# Mutating a minibinder against an ABC transporter domain-containing protein

The target is an ABC transporter domain-containing protein from the Terrabacteria group.

Target sequence: MSTSPILEIEALSLATKSNETLVDNVGFSLNKGESLGLVGESGSGKSLTLRAILGLLPHGVRQTGGVIKSEVSSAMVFQDPRGALDPLCPVVKQLAEVVYFRQKVSRKASRVVALELLEMLGLPDSLKRTDRYPSQLSGGQCQRIVIAIALACKPGILLCDEPTTALDVTVQRQIIETIARLQQELGFAMVFVTHNLAVAAAMCSKLAVMKKGQIVEHGNTLNVLQNPQNPYTQMLINSVLPLPELEGSGQLWS

Starting binder: PKLNIDFDSPAGRPLQKPLAIVLGGDPKDITIDNAERFLDAMDPDDGEELVRFLQRRYEAYKRR

Predicted structure:
Amino acid sequence: MSTSPILEIEALSLATKSNETLVDNVGFSLNKGESLGLVGESGSGKSLTLRAILGLLPHGVRQTGGVIKSEVSSAMVFQDPRGALDPLCPVVKQLAEVVYFRQKVSRKASRVVALELLEMLGLPDSLKRTDRYPSQLSGGQCQRIVIAIALACKPGILLCDEPTTALDVTVQRQIIETIARLQQELGFAMVFVTHNLAVAAAMCSKLAVMKKGQIVEHGNTLNVLQNPQNPYTQMLINSVLPLPELEGSGQLWS
Amino acid sequence: PKLNIDFDSPAGRPLQKPLAIVLGGDPKDITIDNAERFLDAMDPDDGEELVRFLQRRYEAYKRR
């Protein structure tokens, strides 16, 4: 009872209106504070699985089977931070609006919480005095605002949908480090979607590999990396960890 | 509370972002059906306030 997972996905299937299967019989569970990396190539169903957990599927996609059981709320960090923000609204204002609606506090309290979130995310103190539109911020600053908006929902699960892909390499590292620190401080569970196996392995204690709408491998991160059972997983590992020329016959790194 | 907004119109299309942001979703994934389902699950007072918030934002967009 006290050890039951906070998220259970059983036989989840998603399809288009024309019944093209996009996700097929996907299942996994997540305990409080756990991090699961969901990896695979574009079109494997990773991002749709997050959207099903969130309860906001895109146009033309419906759940055709399975059950999603969640004991906690979830919130999402999106791949394109500028696309996730209202360009016509200053960032502190829209953050405070989320606090107001999702935490159900007074407008005065919502601003106090918004400013605390800015500080937690390492955003400039000048935003406390002079609000800015998304166009006046760097991509990394916009992504920190998106993370702050997600945290304003006080989620038990943070859903990260390729949160660094739109950012340069140095900024990607900073965002990854920020998310990892916040998880330690706040204790949320995480589902981290990425095509970058190295990032998922660094962030997550468990991995699930998706191909063509199905999970083809699932397990502890170290075990998946050291003892991959599925040929697709082996291919992904080899492509991310370039190896020197093989020395001696019959010895492979994978 | 119902969203009496034509999200396909030039004045209504930008409202998908503030709606999505409050709902915690991706703006490109928001449909009238998704939004109304979430509104139906909210406390009626909260839902009406969200509708008024969107209407105010709509009028601001129309002035730009």

None of these binders has been made or tested, and every structure and binding effect is a computed prediction.

## Ile21Ala

Ile21Ala, in the binder's first helix, makes predicted binding much stronger than that of the starting design. The isoleucine rests against target Leu85, Asp86 and Ile149, whereas alanine only grazes target Val98, Ile149 and Cys153. Binder Lys17 loses its hydrogen bond to the target Gly83 backbone, but binder Gly24 gains a backbone hydrogen bond with target Met76, and binder Pro27 meets target Phe78. The smaller side chain probably lets the neighboring loop settle closer. This candidate becomes the template, the design that receives further mutations.

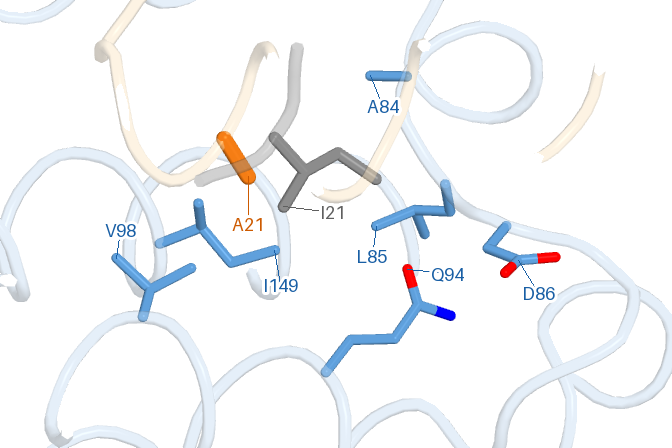
Ile21Ala, with the old side chain gray, the new one orange, and target residues including Leu85, Val98 and Ile149 blue. Dashes in these pictures mark polar contacts in a single prediction; a bond that most other predictions lack is treated as absent in the text.

## Asp26Ile

With Asp26Ile, in the loop after the first helix, predicted binding is weaker than the template's. Isoleucine still touches target Arg51 and Phe78 and adds Met76, but it cannot form aspartate's salt bridge to Arg51. Extra nonpolar contact apparently does not repay the lost charge pairing, and the template keeps Asp26.

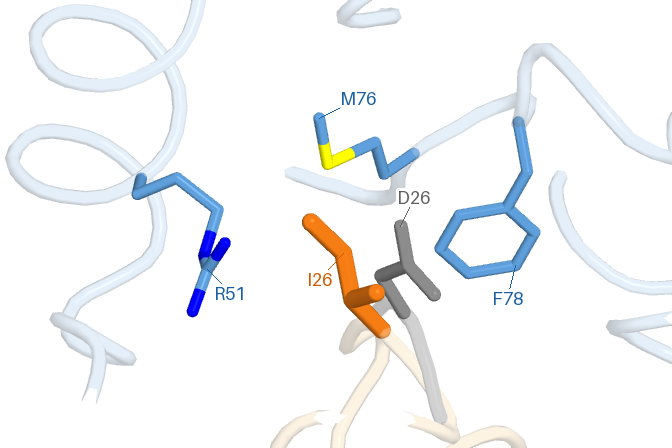
Asp26Ile beside target Arg51, Met76 and Phe78.

## Lys17Trp + Gly25Val + Pro27Met + Leu50Phe

Combining Lys17Trp + Gly25Val + Pro27Met + Leu50Phe gives far weaker predicted binding. In the first helix, tryptophan hydrogen-bonds to the target backbone at Gly83 as well as Leu85. In the loop, valine presses on target Leu54 and Leu56, which glycine only skims, while methionine gives up proline's contacts with target Phe78 and Ala84. In the third helix, phenylalanine meets target Phe101 as leucine does.

Glycine and proline strongly influence backbone shape, so a distorted loop is plausible, though no single mutation can be blamed. The set is dropped.

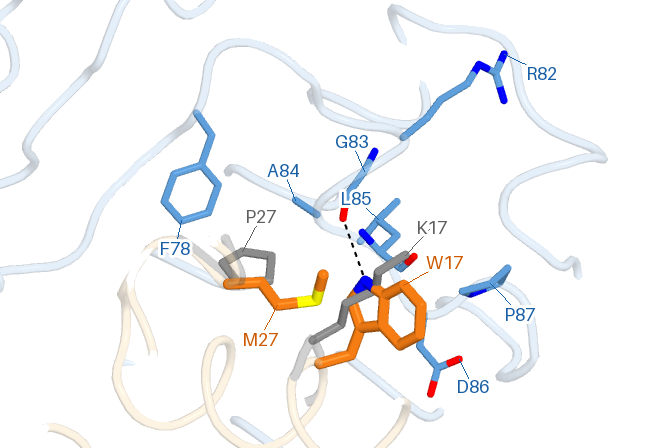
Lys17Trp + Pro27Met with target Phe78 and the stretch from Arg82 to Pro87.

## Val22Ile

Val22Ile, in the first helix, leaves predicted binding about the same. Both side chains lie against target Val98 and Phe101, and the binder backbone keeps its hydrogen bond to target Arg102, although packing against that arginine is lost. The site seems to accept an extra carbon without rewarding it, so the template is unchanged.

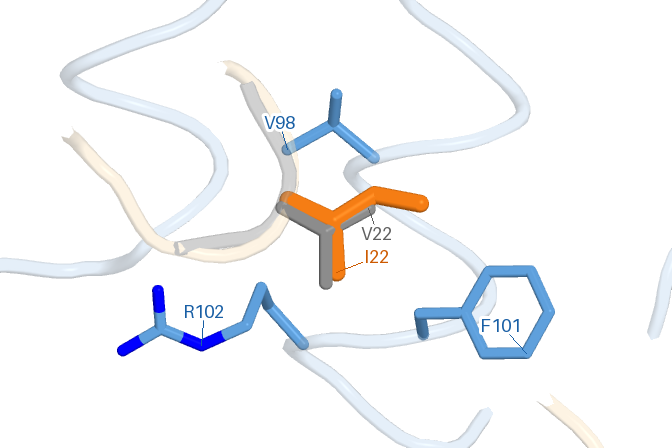
Val22Ile among target Val98, Phe101 and Arg102.

## Asp26Met

Predicted binding is weaker with the loop mutation Asp26Met. Methionine preserves contact with target Arg51 and Phe78 but forfeits the salt bridge. A branched and a flexible nonpolar residue both fall short here, which suggests that the negative charge matters. Asp26 stays.

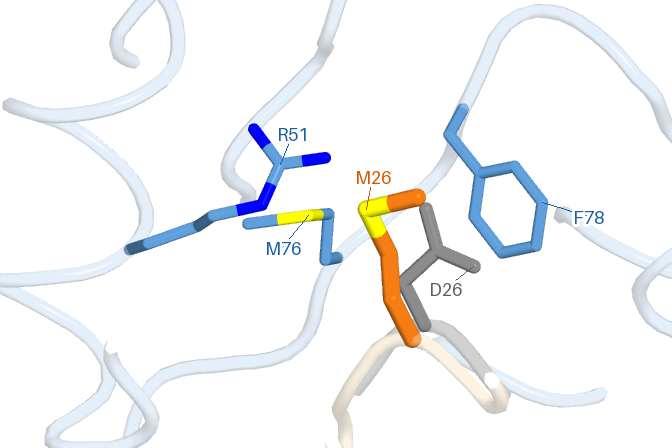
Asp26Met next to target Arg51, Met76 and Phe78.

## Leu50Arg

Leu50Arg, in the third helix, makes predicted binding much weaker. The template's leucine sits against target Phe101, but this candidate cannot be placed reliably on the target, so its contacts are unknown. A likely cause is the cost of pulling a charged group out of water into a nonpolar contact. The template retains leucine.

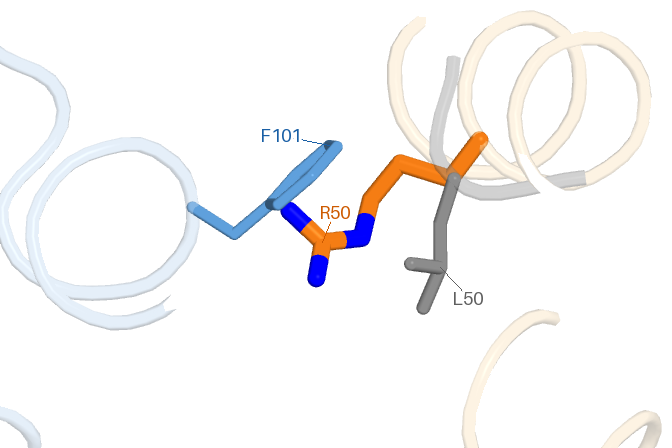
Leu50Arg laid onto the template's pose, beside target Phe101.

## Asp43Gly

Asp43Gly has little effect on predicted binding. The position lies in the loop before the third helix, where neither residue makes lasting contact with the target. There seems to be little to gain or lose, and the mutation is not kept.

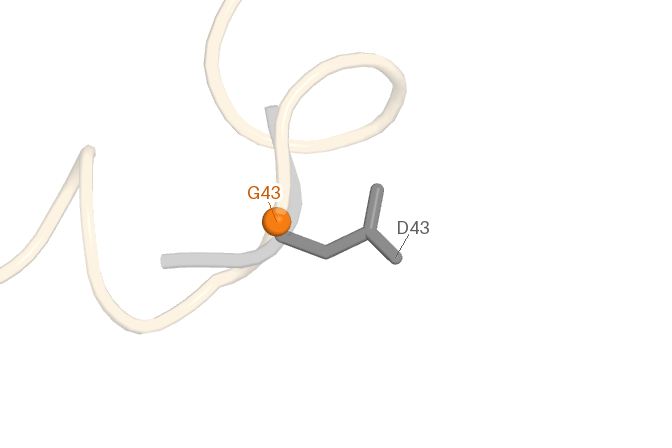
Asp43Gly, with no target residue near enough to draw.

## Pro18Thr

With Pro18Thr, in the first helix, predicted binding is stronger. Proline only brushes target Asp86, whereas threonine hydrogen-bonds to it. A hydroxyl suits that carboxylate, and removing a proline may also relax the helix. These benefits appear to outweigh the loss of binder Lys17's hydrogen bond to the target Leu85 backbone. The template now carries Pro18Thr + Ile21Ala.

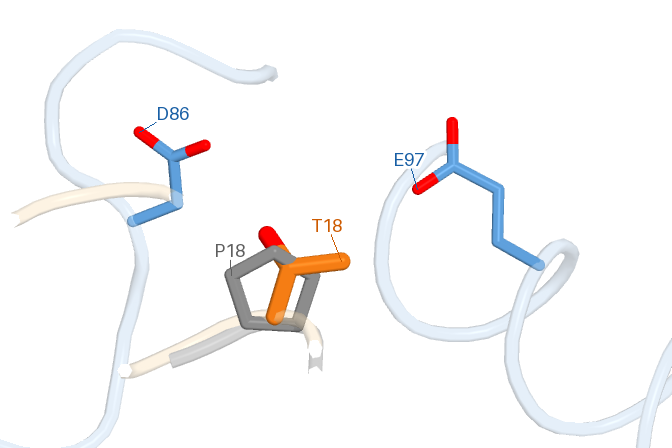
Pro18Thr with target Asp86 and Glu97.

## Pro14Met

Predicted binding is essentially unchanged by Pro14Met, early in the first helix. Proline touches target Asp86 and Leu88, while methionine touches Pro87 and Leu88, and binder Lys17 regains its bond to target Leu85. The exchange looks roughly even, and Pro14 remains.

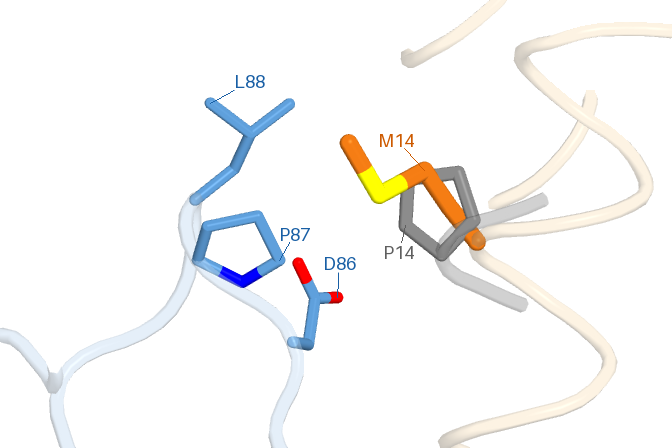
Pro14Met alongside target Asp86, Pro87 and Leu88.

## Asp46Gln

Asp46Gln, in the third helix, yields about the same predicted binding. The salt bridge to target Lys104 gives way to simple contact with that lysine. This charge pair seems dispensable, perhaps because surrounding water screens it. The template stays as it is.

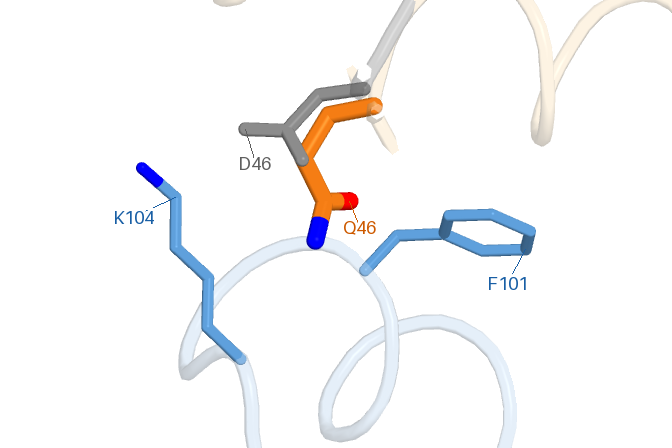
Asp46Gln near target Phe101 and Lys104.

## Leu23Gln

Leu23Gln, at the end of the first helix, makes no clear difference to predicted binding. Leucine has only glancing contact with target Leu54 and Arg102, and glutamine adds equally faint contact with Leu56 and Ser74. So marginal a position apparently tolerates either polarity. The mutation is not adopted.

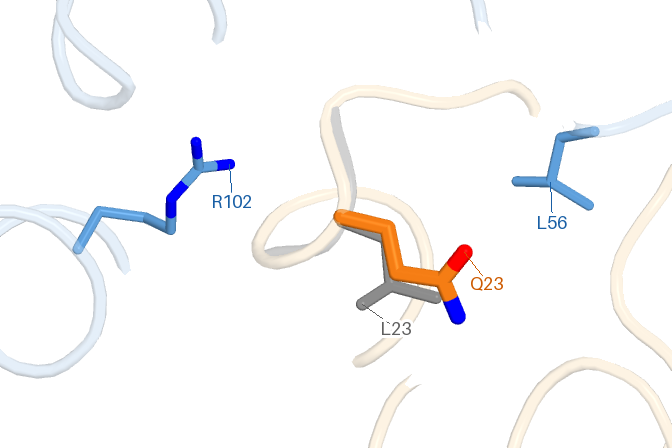
Leu23Gln with target Leu56 and Arg102.

## Gly24Leu + Gly25Tyr + Pro27Leu + Tyr61Met

For Gly24Leu + Gly25Tyr + Pro27Leu + Tyr61Met, predicted binding is far weaker, and no trustworthy bound arrangement emerges. In the template's loop, Gly24 bonds to the target Met76 backbone, Gly25 skims the surface, and Pro27 rests on target Phe78 and Ala84. Binder Tyr61, in the third helix, hydrogen-bonds to target Asp86 and touches Leu88.

Bulky residues may keep the loop from fitting, and methionine lacks tyrosine's hydroxyl, but these effects cannot be separated. None of the mutations is carried forward.

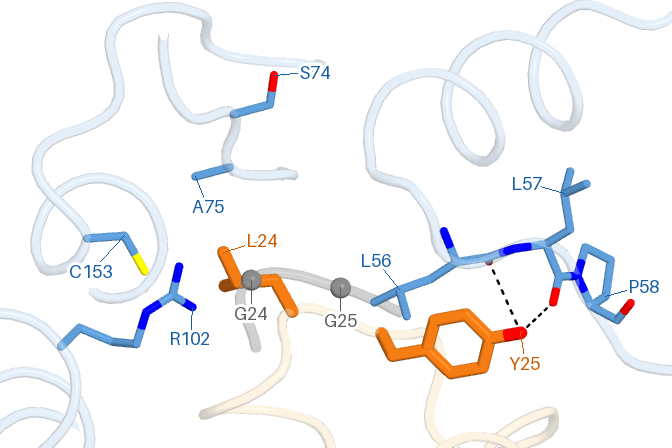
Gly24Leu + Gly25Tyr with target residues including Leu56, Ser74, Ala75 and Arg102.

## Leu15Val + Val22Ile + Ile30Leu + Phe38Lys

Together, Leu15Val + Val22Ile + Ile30Leu + Phe38Lys make predicted binding stronger. In the binder's first helix, position 15 has no persistent target contact before or after, while Ile22 adds target Val98 to the Phe101 contact that valine makes in this template. Loop residue 30 lies against target Leu56 either way. In the second helix, Phe38 hardly reaches the target, whereas lysine hydrogen-bonds to the target Leu54 backbone and lies along Gly55 and Leu56.

Lysine's amine suits a backbone carbonyl, and Val22Ile alone is neutral in an earlier template, so Phe38Lys is a tempting explanation. No candidate isolates it, however. The whole set enters the template.

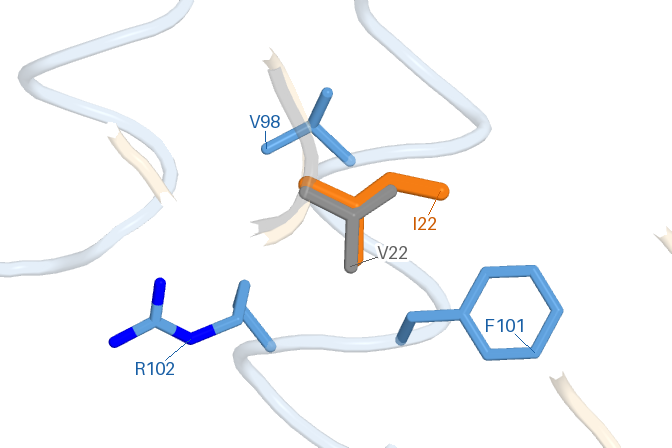
Val22Ile, one mutation of this set, with target Val98, Phe101 and Arg102.

## Lys17Tyr + Glu49Gln + Leu50Val + Arg57Ser

Lys17Tyr + Glu49Gln + Leu50Val + Arg57Ser results in weaker predicted binding. Tyrosine covers target Ala84 to Pro87, where lysine covers Gly83 to Asp86, and neighboring binder Thr18 loses its bond to target Asp86. In the third helix, glutamine loses glutamate's hydrogen bond to target Tyr100, while valine still touches target Phe101. Serine removes arginine's possible repulsion with target Lys93, but also its salt bridge to Glu97. The lost polar contacts may jointly explain the result, and the template stands.

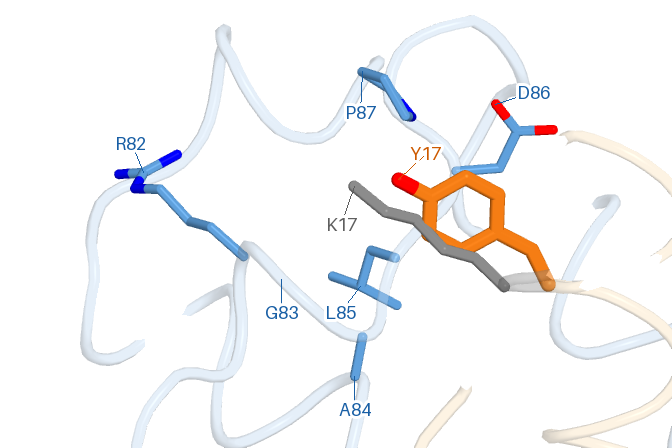
Lys17Tyr along the target stretch from Arg82 to Pro87.

## Pro14Ala

Pro14Ala leaves predicted binding about level with the template's. Alanine touches target Leu88 just as proline does. Taken with the methionine result, this suggests an undemanding position in the first helix. Proline is retained.

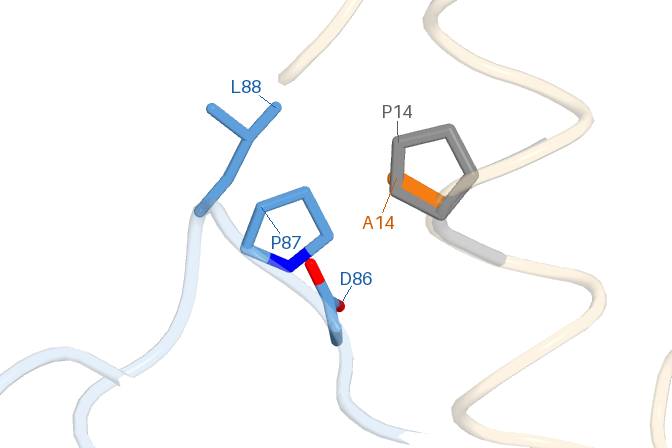
Pro14Ala beside target Asp86, Pro87 and Leu88.

## What the predictions favor

The best design carries Leu15Val + Pro18Thr + Ile21Ala + Val22Ile + Ile30Leu + Phe38Lys. Its interface is modelled with confidence, and its predicted binding is much stronger than the starting design's.

Final binder: PKLNIDFDSPAGRPVQKTLAAILGGDPKDLTIDNAERKLDAMDPDDGEELVRFLQRRYEAYKRR

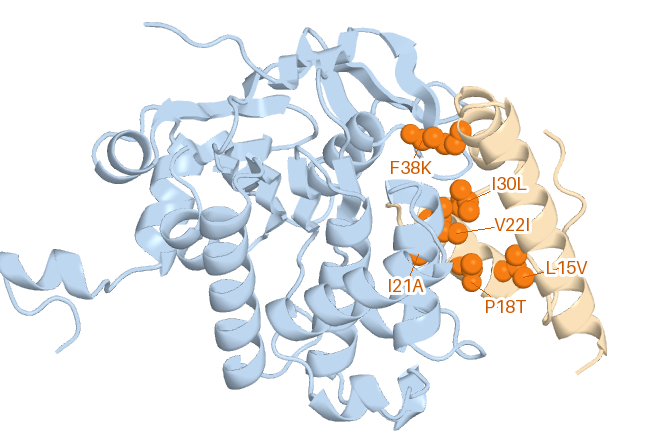
The final complex, with the target pale blue, the binder pale orange, and side chains that differ from the start as orange spheres.

In the binder's first helix, the predictions favor a small residue at 21 and a hydrogen-bond donor at 18 facing target Asp86. Valine or isoleucine at 22 serves against target Phe101. In the loop, they favor a negative charge at 26 opposite target Arg51, and in the third helix a nonpolar residue such as leucine at 50.

Evidence from combined mutations is less direct. It supports keeping binder Gly24, Gly25 and Pro27 in the loop, Lys17 and Lys38 against the target's loops, and Glu49, Arg57 and Tyr61 as partners for target Tyr100, Glu97 and Asp86, respectively. Binder positions 14, 23, 43 and 46 tolerate the substitutions tried.

The predictions disfavor bulk at 21, nonpolar replacements at 26, arginine at 50 and, probably, large side chains in the glycine-rich loop.